The target was a homeodomain-like domain-containing protein from Pseudomonadota, possibly represented by a single domain, with the sequence: MKISLGDKDKNTLQRWLKSRAVGPKQKLRAKIILMTAEGRPTEELMSLLNVSNPTLNLWRKRYLECGITGLVKGKTRTPGIPPLPQDKIQEILTLTMTG

The binding site centred on the end of a helix, where a leucine and a glutamate lay side by side. The starting binder was a 126-residue nanobody: QVQLVESGGGLVQAGGSLRLSCAASGRTDSLNAIGWFRQAPGKEREIVGAIYLNAGYTYYADSVRGRVTISRDYAQNTVYLQMNSLKPEDTAVYYCAAMGKDSGPGIKNPDRYDYWGQGTQVTVSS

Computed backbone of the complex, before any changes:
């Protein structure tokens, strides 16, 4: 079953993937969000993207809080805030993007 | 459409507490998140905290960390902001805002919120 992003954000992230002006780290973040929105299991994303679980959770959480701007270089979170459990982050993104 | 009505503002002594309410009406099933923002005189509007309605995930700004709690009455379509240990710098107009499902995530970003209440004044005296 496909899960879609809001049209604005989906188009922006897809444009990043095709742009020669967007660096590989920013493209990786776009892939994390787009594939998360597709509902893929976290372990599949870790394997396909060659990233750790903390890296996935970091960028998913930044997107939930800041939207697209959280995926571009910017401020880090305040130290000491406990990370969300991975299953909760996935649940939030799925509910937010599918309606 | 969606209407939001804030209530519960007022004058309170430093160290005191207030509970703000945001009653949502209309097509509330189209909403993704409810946020509380505030604007003090001469300052930009800033987030206080917000909740994703389906998942229950809450965010709180660092300036209010540990002093506020967002809760929800599902039956009444009402979101509350409980504020404790209030300080004079908490003095502001407090706004409830709602994000539609089509806006996508980004609960800290006021541009993601499609509906805004009229605001309620909170004044904290020393």
């Amino acid at each position: 079953m496909k899960i879609s992003l809001g049209d604005k954000d989906k188009n922006t992230l897809q444009r990043w993937l095709k742009s020669r002006a967007v660096g590989p780290k920013q493209k990786l973040r776009a892939k994390i969000i787009l594939m998360t929105a597709e509902g893929r299991p976290t372990e599949e994303l870790m394997s396909l993207l060659n990233v750790s679980n903390p890296t996935l959770n970091l960028w998913r959480k930044r997107y939930l809080e800041c939207g697209i701007t959280g995926l571009v270089k910017g401020k880090t979170r305040t130290p000491g805030i406990p990370p969300l459990p991975q299953d909760k982050i996935q649940e939030i993104l799925t509910l937010t993007m599918t309606g | 459409q969606v209407q939001l009505v804030e209530s519960g503002g007022g004058l309170v002594q430093a160290g005191g507490s207030l509970r703000l309410s945001c009653a949502a009406s209309g097509r509330t099933d189209s909403l993704n998140a409810i946020g509380w923002f505030r604007q003090a005189p001469g300052k930009e509007r800033e987030i206080v905290g917000a909740i994703y309605l389906n998942a229950g995930y809450t965010y709180y700004a660092d300036s209010v960390r540990g002093r506020v709690t967002i809760s929800r009455d599902y039956a009444q379509n009402t979101v509350y902001l409980q504020m404790n240990s209030l300080k004079p710098e908490d003095t502001a107009v407090y706004y409830c805002a709602a994000m539609g499902k089509d806006s996508g995530p980004g609960i800290k970003n006021p541009d993601r919120y499609d509906y805004w209440g009229q605001g309620t004044q909170v004044t904290v005296s020393s």

Residues are numbered sequentially along each chain, not by an antibody scheme. All structures and binding effects described here were computed, not measured.

In the starting model, binder CDR3 residues Gly106, Ile107 and Lys108 formed main-chain hydrogen bonds with the target's Leu64–Glu65 backbone. CDR2 bridged this patch and target residues farther along the chain, including Ile92 and Thr96.

## Step 1

The predicted verdict on p.Tyr57Gly with p.Arg112Gln was greatly reduced binding relative to the starting design. Binder Tyr57 (CDR2) had hydrogen-bonded to target Lys61 and Glu65, while binder Arg112 (CDR3) had formed a salt bridge with target Asp9. The variant could not be placed reliably; losing the ring, the charge or both may have been responsible.

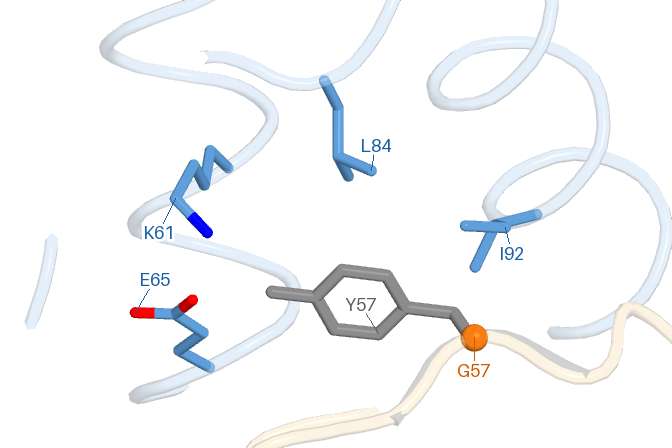
Binder p.Tyr57Gly is overlaid on the earlier pose, with the old side chain gray, the new residue orange, and target Lys61, Glu65, Leu84 and Ile92 blue. Each close-up shows one of several predicted models, with close polar atoms joined by dashes; the text counts only contacts that most of the models share.

## Step 2

Modelled binding under p.Tyr57Phe and p.Lys108Gln was severely impaired, and no dependable complex emerged. Phenylalanine lacks tyrosine's hydrogen-bonding hydroxyl, and glutamine removed a positive charge beside target Glu65. Their effects could not be separated.

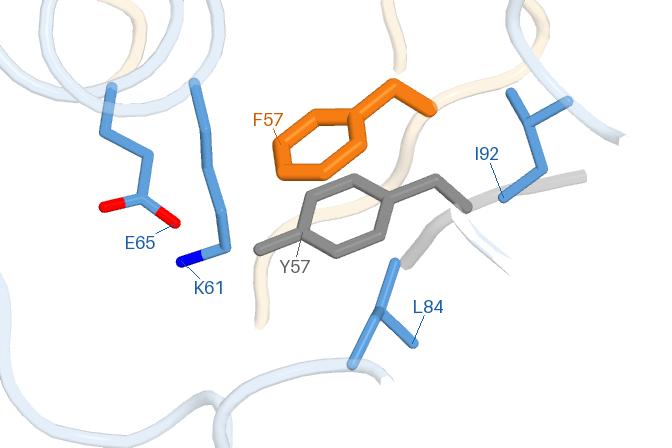
Binder p.Tyr57Phe is shown with target Lys61, Glu65, Leu84 and Ile92.

## Step 3

The CDR3 mutation p.Ile107Val was expected to raise affinity substantially and was carried forward. Valine kept the backbone bonds to target Leu64 and Glu65, but the binder shifted, and its Pro105 now also reached target Ser4 and Leu5. The shorter, still β-branched side chain may have let the loop seat better.

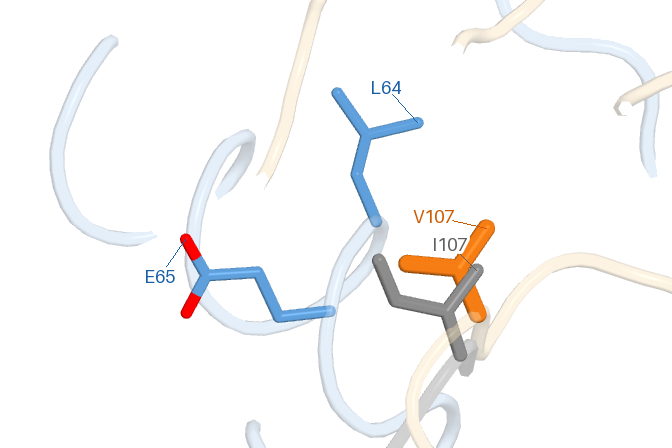
Binder p.Ile107Val is shown with target Leu64 and Glu65.

## Step 4

Our model estimated that p.Tyr59Arg with p.Gly106Val sharply diminished binding, leaving the binder's placement uncertain. Binder Tyr59 (CDR2) had rested against target Glu65, and binder Gly106 had bonded to the backbone of target Leu64. Valine could have crowded this close approach, although the lost ring may also have mattered.

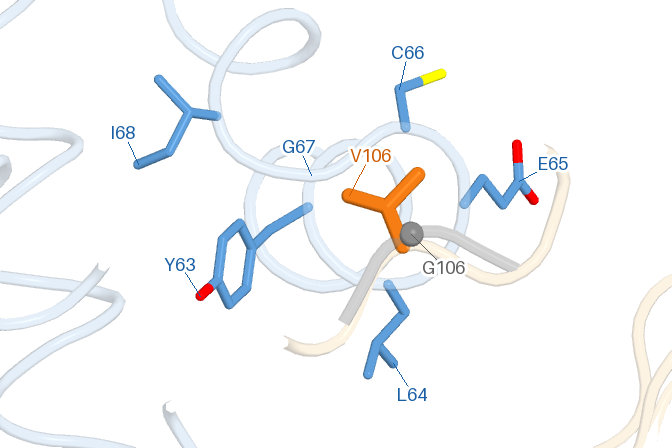
Binder p.Gly106Val is overlaid on the earlier pose beside target Tyr63 through Ile68.

## Step 5

Judged against the best design so far, the variant with p.Lys101His and p.Val107His had a looser predicted hold. Binder Lys101 (CDR3) had grazed target Ser4 through Gly6, whereas histidine made no lasting contact. Binder His107 lay against target Leu64 and Glu65 but lost the backbone bond to Leu64. The binder shifted, and its Tyr57 no longer hydrogen-bonded to target Glu65, suggesting that new packing did not repay the lost bonds.

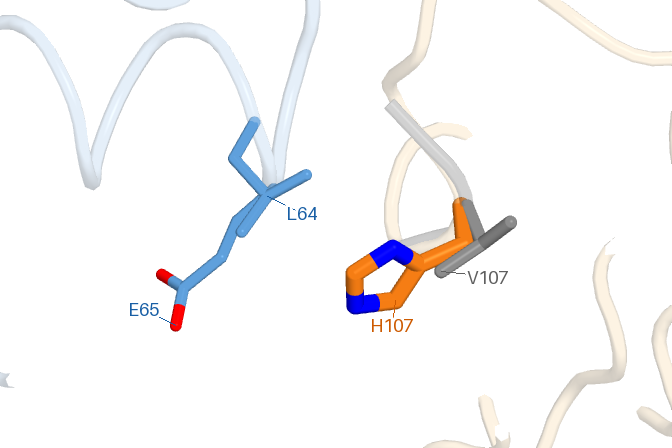
Binder p.Val107His is shown with target Leu64 and Glu65, the old binder overlaid on the new pose.

## Step 6

For p.Pro105Val with p.Lys108Ser, the computed verdict was much weaker binding. Binder Pro105 had contacted target Ser4, Leu5, Tyr63 and Leu64, and binder Lys108 had lain along target Glu65. No reliable pose was obtained, perhaps because the loop lost proline's rigidity, lysine's reach and charge, or both.

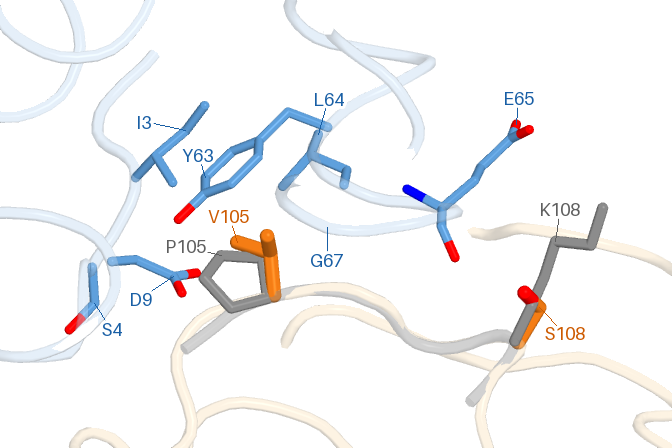
Binder p.Pro105Val and p.Lys108Ser are overlaid on the earlier pose near target Ser4, Tyr63, Leu64 and Glu65.

## Step 7

Predicted binding under p.Pro105Leu alone was strongly impaired. The binder moved, and leucine retained proline's contacts with target Tyr63 and Leu64 but not those with Ser4 and Leu5. In this background, the larger side chain apparently could not be accommodated in the existing pose.

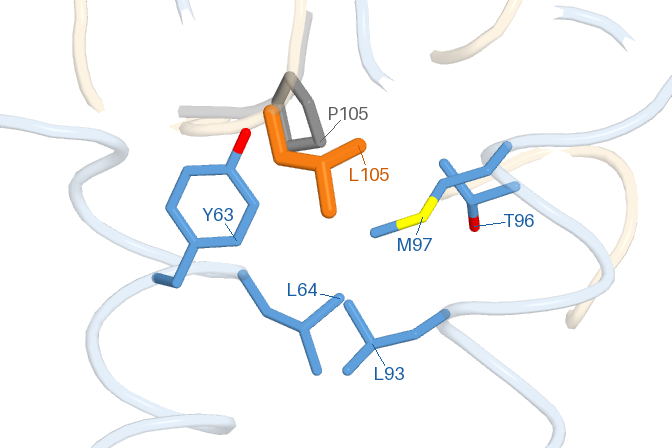
Binder p.Pro105Leu is shown near target Tyr63, Leu64, Thr96 and Met97, the old binder overlaid on the new pose.

## Step 8

Together, p.Asp102Glu and p.Gly106Tyr were expected to lower affinity greatly, and the complex could not be modelled with confidence. Binder Asp102 (CDR3) had only brushed target Gly6 and Asp7. A bulky ring replacing binder Gly106, close against the target backbone, seemed the likelier cause but was not tested alone.

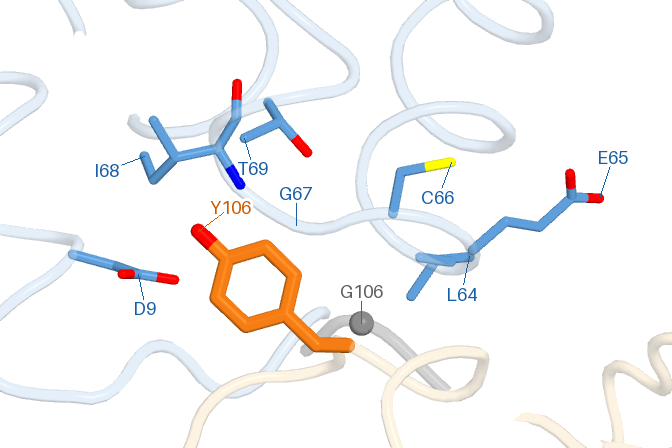
Binder p.Gly106Tyr is overlaid on the earlier pose beside target Asp9 and Leu64 through Thr69.

## Step 9

Our model estimated that p.Asn54Asp in CDR2 boosted binding, and it was retained alongside p.Ile107Val. Neither residue touched the target consistently, so direct contacts did not explain the gain. Longer-range attraction between the new carboxylate and target Lys2 was one possibility.

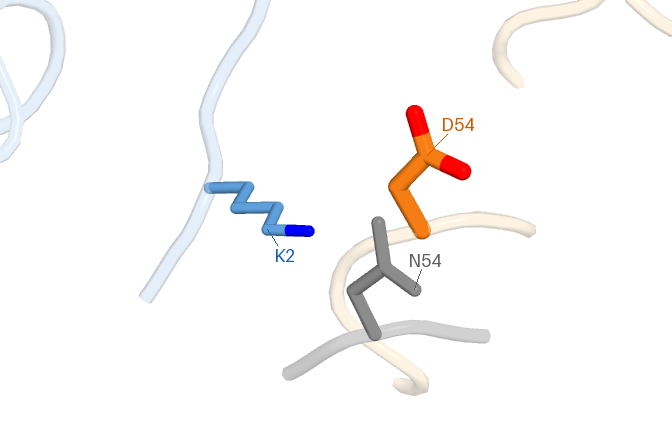
Binder p.Asn54Asp is shown with target Lys2.

## Step 10

With p.Pro105Leu and the reversion p.Val107Ile, the predicted hold was far looser than that of the best design so far. Binder Ile107 kept its backbone bonds. In a shifted pose, binder Leu105 hydrogen-bonded through its backbone to target Tyr63 but traded target Leu5 for Thr96 and Met97. As in step 7, leaving the target's N-terminal segment may have been costly.

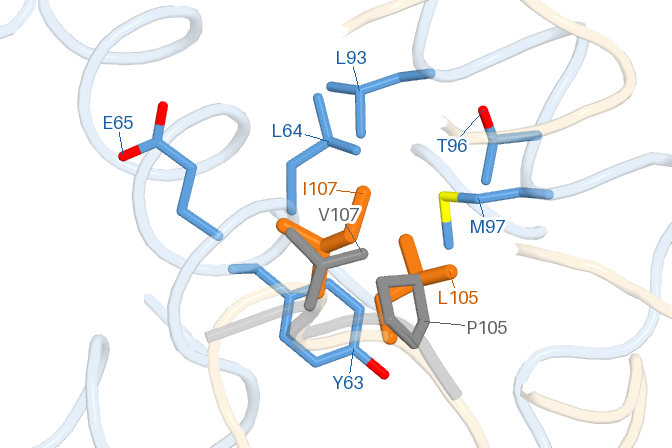
Binder p.Pro105Leu and p.Val107Ile are shown near target Tyr63 through Glu65, Thr96 and Met97, the old binder overlaid on the new pose.

## Step 11

The predicted verdict on p.Tyr57Met was reduced binding. Binder Tyr57 had covered target Lys61, Leu64 and Glu65 and hydrogen-bonded to Glu65. Methionine kept only the Leu64 contact, suggesting that a flexible hydrophobic chain could not replace a broad ring with a polar tip.

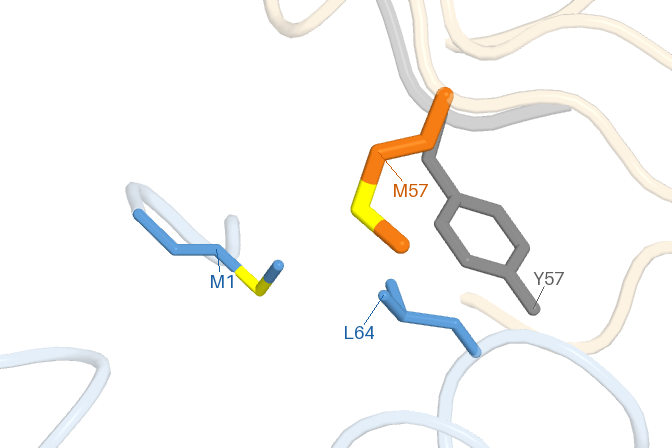
Binder p.Tyr57Met is shown with target Met1 and Leu64, the old binder overlaid on the new pose.

## Step 12

Computed binding under p.Tyr59Ser was impaired. Serine still touched target Glu65 and added a hydrogen bond to it, while binder Lys108 gained a salt bridge to the same residue. These contacts did not explain the decline, although exposed polar bonds may be worth less than aromatic packing.

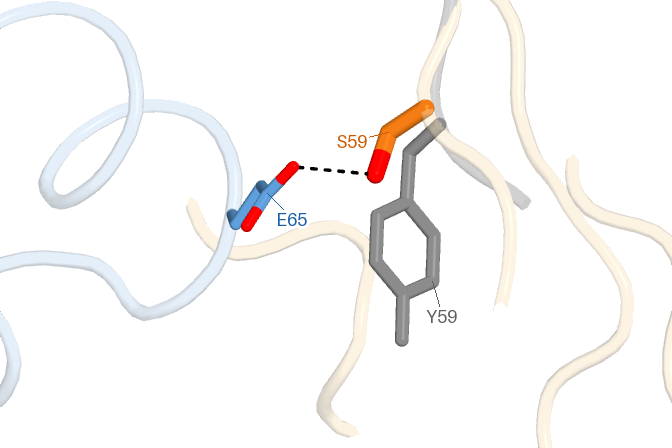
Binder p.Tyr59Ser is shown with target Glu65.

## Step 13

Combining p.Tyr57Leu and p.Val107Tyr was expected to lower affinity markedly. Binder Leu57 lost the hydrogen bond to target Glu65 and only skimmed target Met1 and Leu64, while binder Tyr59 lost its packing. Binder Tyr107 kept its backbone bonds and added packing, and binder Lys108 gained a salt bridge to target Glu65, apparently without compensating.

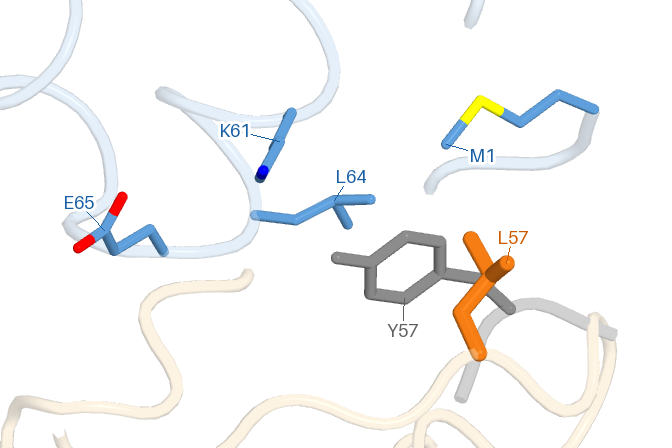
Binder p.Tyr57Leu is shown with target Met1, Lys61, Leu64 and Glu65.

## Step 14

Our model estimated that p.Tyr57Asn with p.Gly106Ile greatly diminished binding, and it found no trustworthy pose. Asparagine was probably too short to reproduce tyrosine's contacts, and isoleucine may have obstructed the backbone bond to target Leu64.

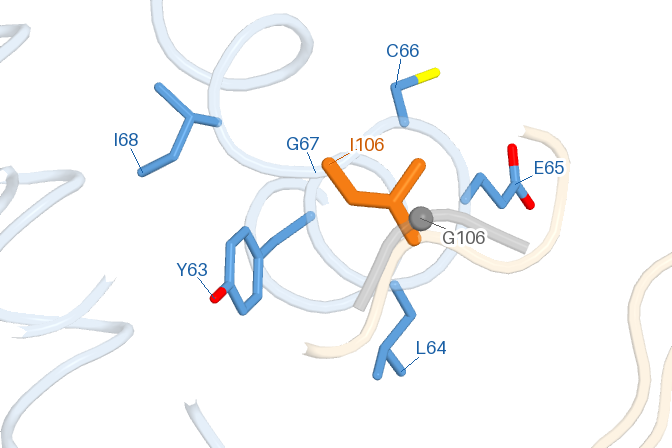
Binder p.Gly106Ile is overlaid on the earlier pose beside target Tyr63 through Ile68.

## Step 15

With p.Tyr52Val and p.Pro105Leu, the predicted hold was firmer than that of the best design so far, and both mutations were kept. Binder Val52 (CDR2) still packed against target Leu64, without tyrosine's hydrogen bond to that residue's backbone. Binder Leu105 contacted target Ile3, Tyr63 and Leu64, and its backbone bonded to Tyr63. Binder Asn32 (CDR1), Lys101 and Gly104 gained hydrogen bonds to the backbones of target Ser4, Gly6 and Leu5, respectively.

Given steps 7 and 10, shrinking binder residue 52 may have made room for leucine. However, p.Tyr52Val was never tested alone, and the backgrounds also differed at position 54 or 107.

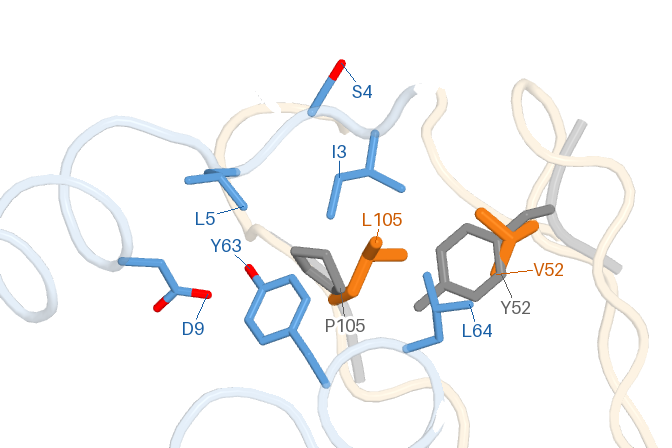
Binder p.Pro105Leu and p.Tyr52Val are shown with target Ile3 through Leu5, Asp9, Tyr63 and Leu64.

## Step 16

The computed verdict on p.Val52Leu with p.Val107Leu was reduced binding. Binder Leu52 made only glancing contact with target Leu64, whereas binder Leu107 packed against it and kept its backbone bonds. Binder Leu105 gained a backbone hydrogen bond to target Asp9, but binder Lys101 lost its hold on target Ser4 and Gly6. Either longer side chain could have disturbed the fit.

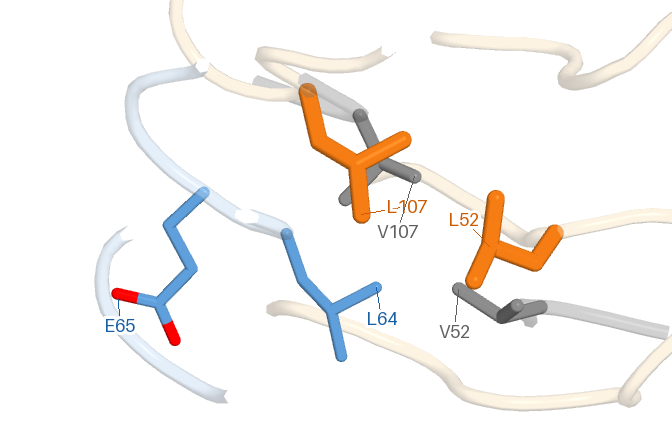
Binder p.Val107Leu and p.Val52Leu are shown with target Leu64 and Glu65.

## Resulting design

The best design overall came from step 15 and carried p.Tyr52Val, p.Asn54Asp, p.Pro105Leu and p.Ile107Val. It was predicted, with a confidently modelled interface, to bind far better than the starting nanobody. Its sequence was: QVQLVESGGGLVQAGGSLRLSCAASGRTDSLNAIGWFRQAPGKEREIVGAIVLDAGYTYYADSVRGRVTISRDYAQNTVYLQMNSLKPEDTAVYYCAAMGKDSGLGVKNPDRYDYWGQGTQVTVSS

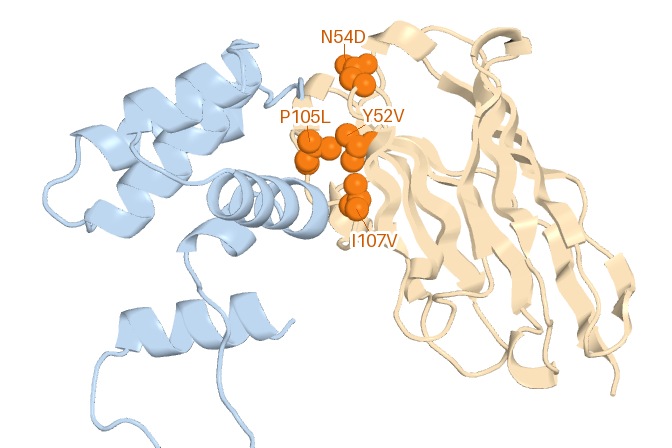
The final complex is shown with the target pale blue, the binder pale orange and the side chains that differ from the start as orange spheres.

The predictions favored a binder whose CDR3 backbone engaged two stretches of the target: binder residues 105–108 bonded to target Tyr63 through Glu65, and binder Lys101 and Gly104 to the target's N-terminal loop. In the binder, they favored compact valine at 107, leucine at 105 when accompanied by valine at 52, aspartate at 54, and tyrosines at 57 and 59 against target Glu65. Binder Gly106, Lys108 and Arg112, the last paired with target Asp9, appeared worth keeping, although each was changed only alongside another mutation. The changes to avoid, on these predictions, were adding a side chain at binder position 106, enlarging residue 107, replacing either tyrosine, and placing leucine at 105 while Tyr52 remained.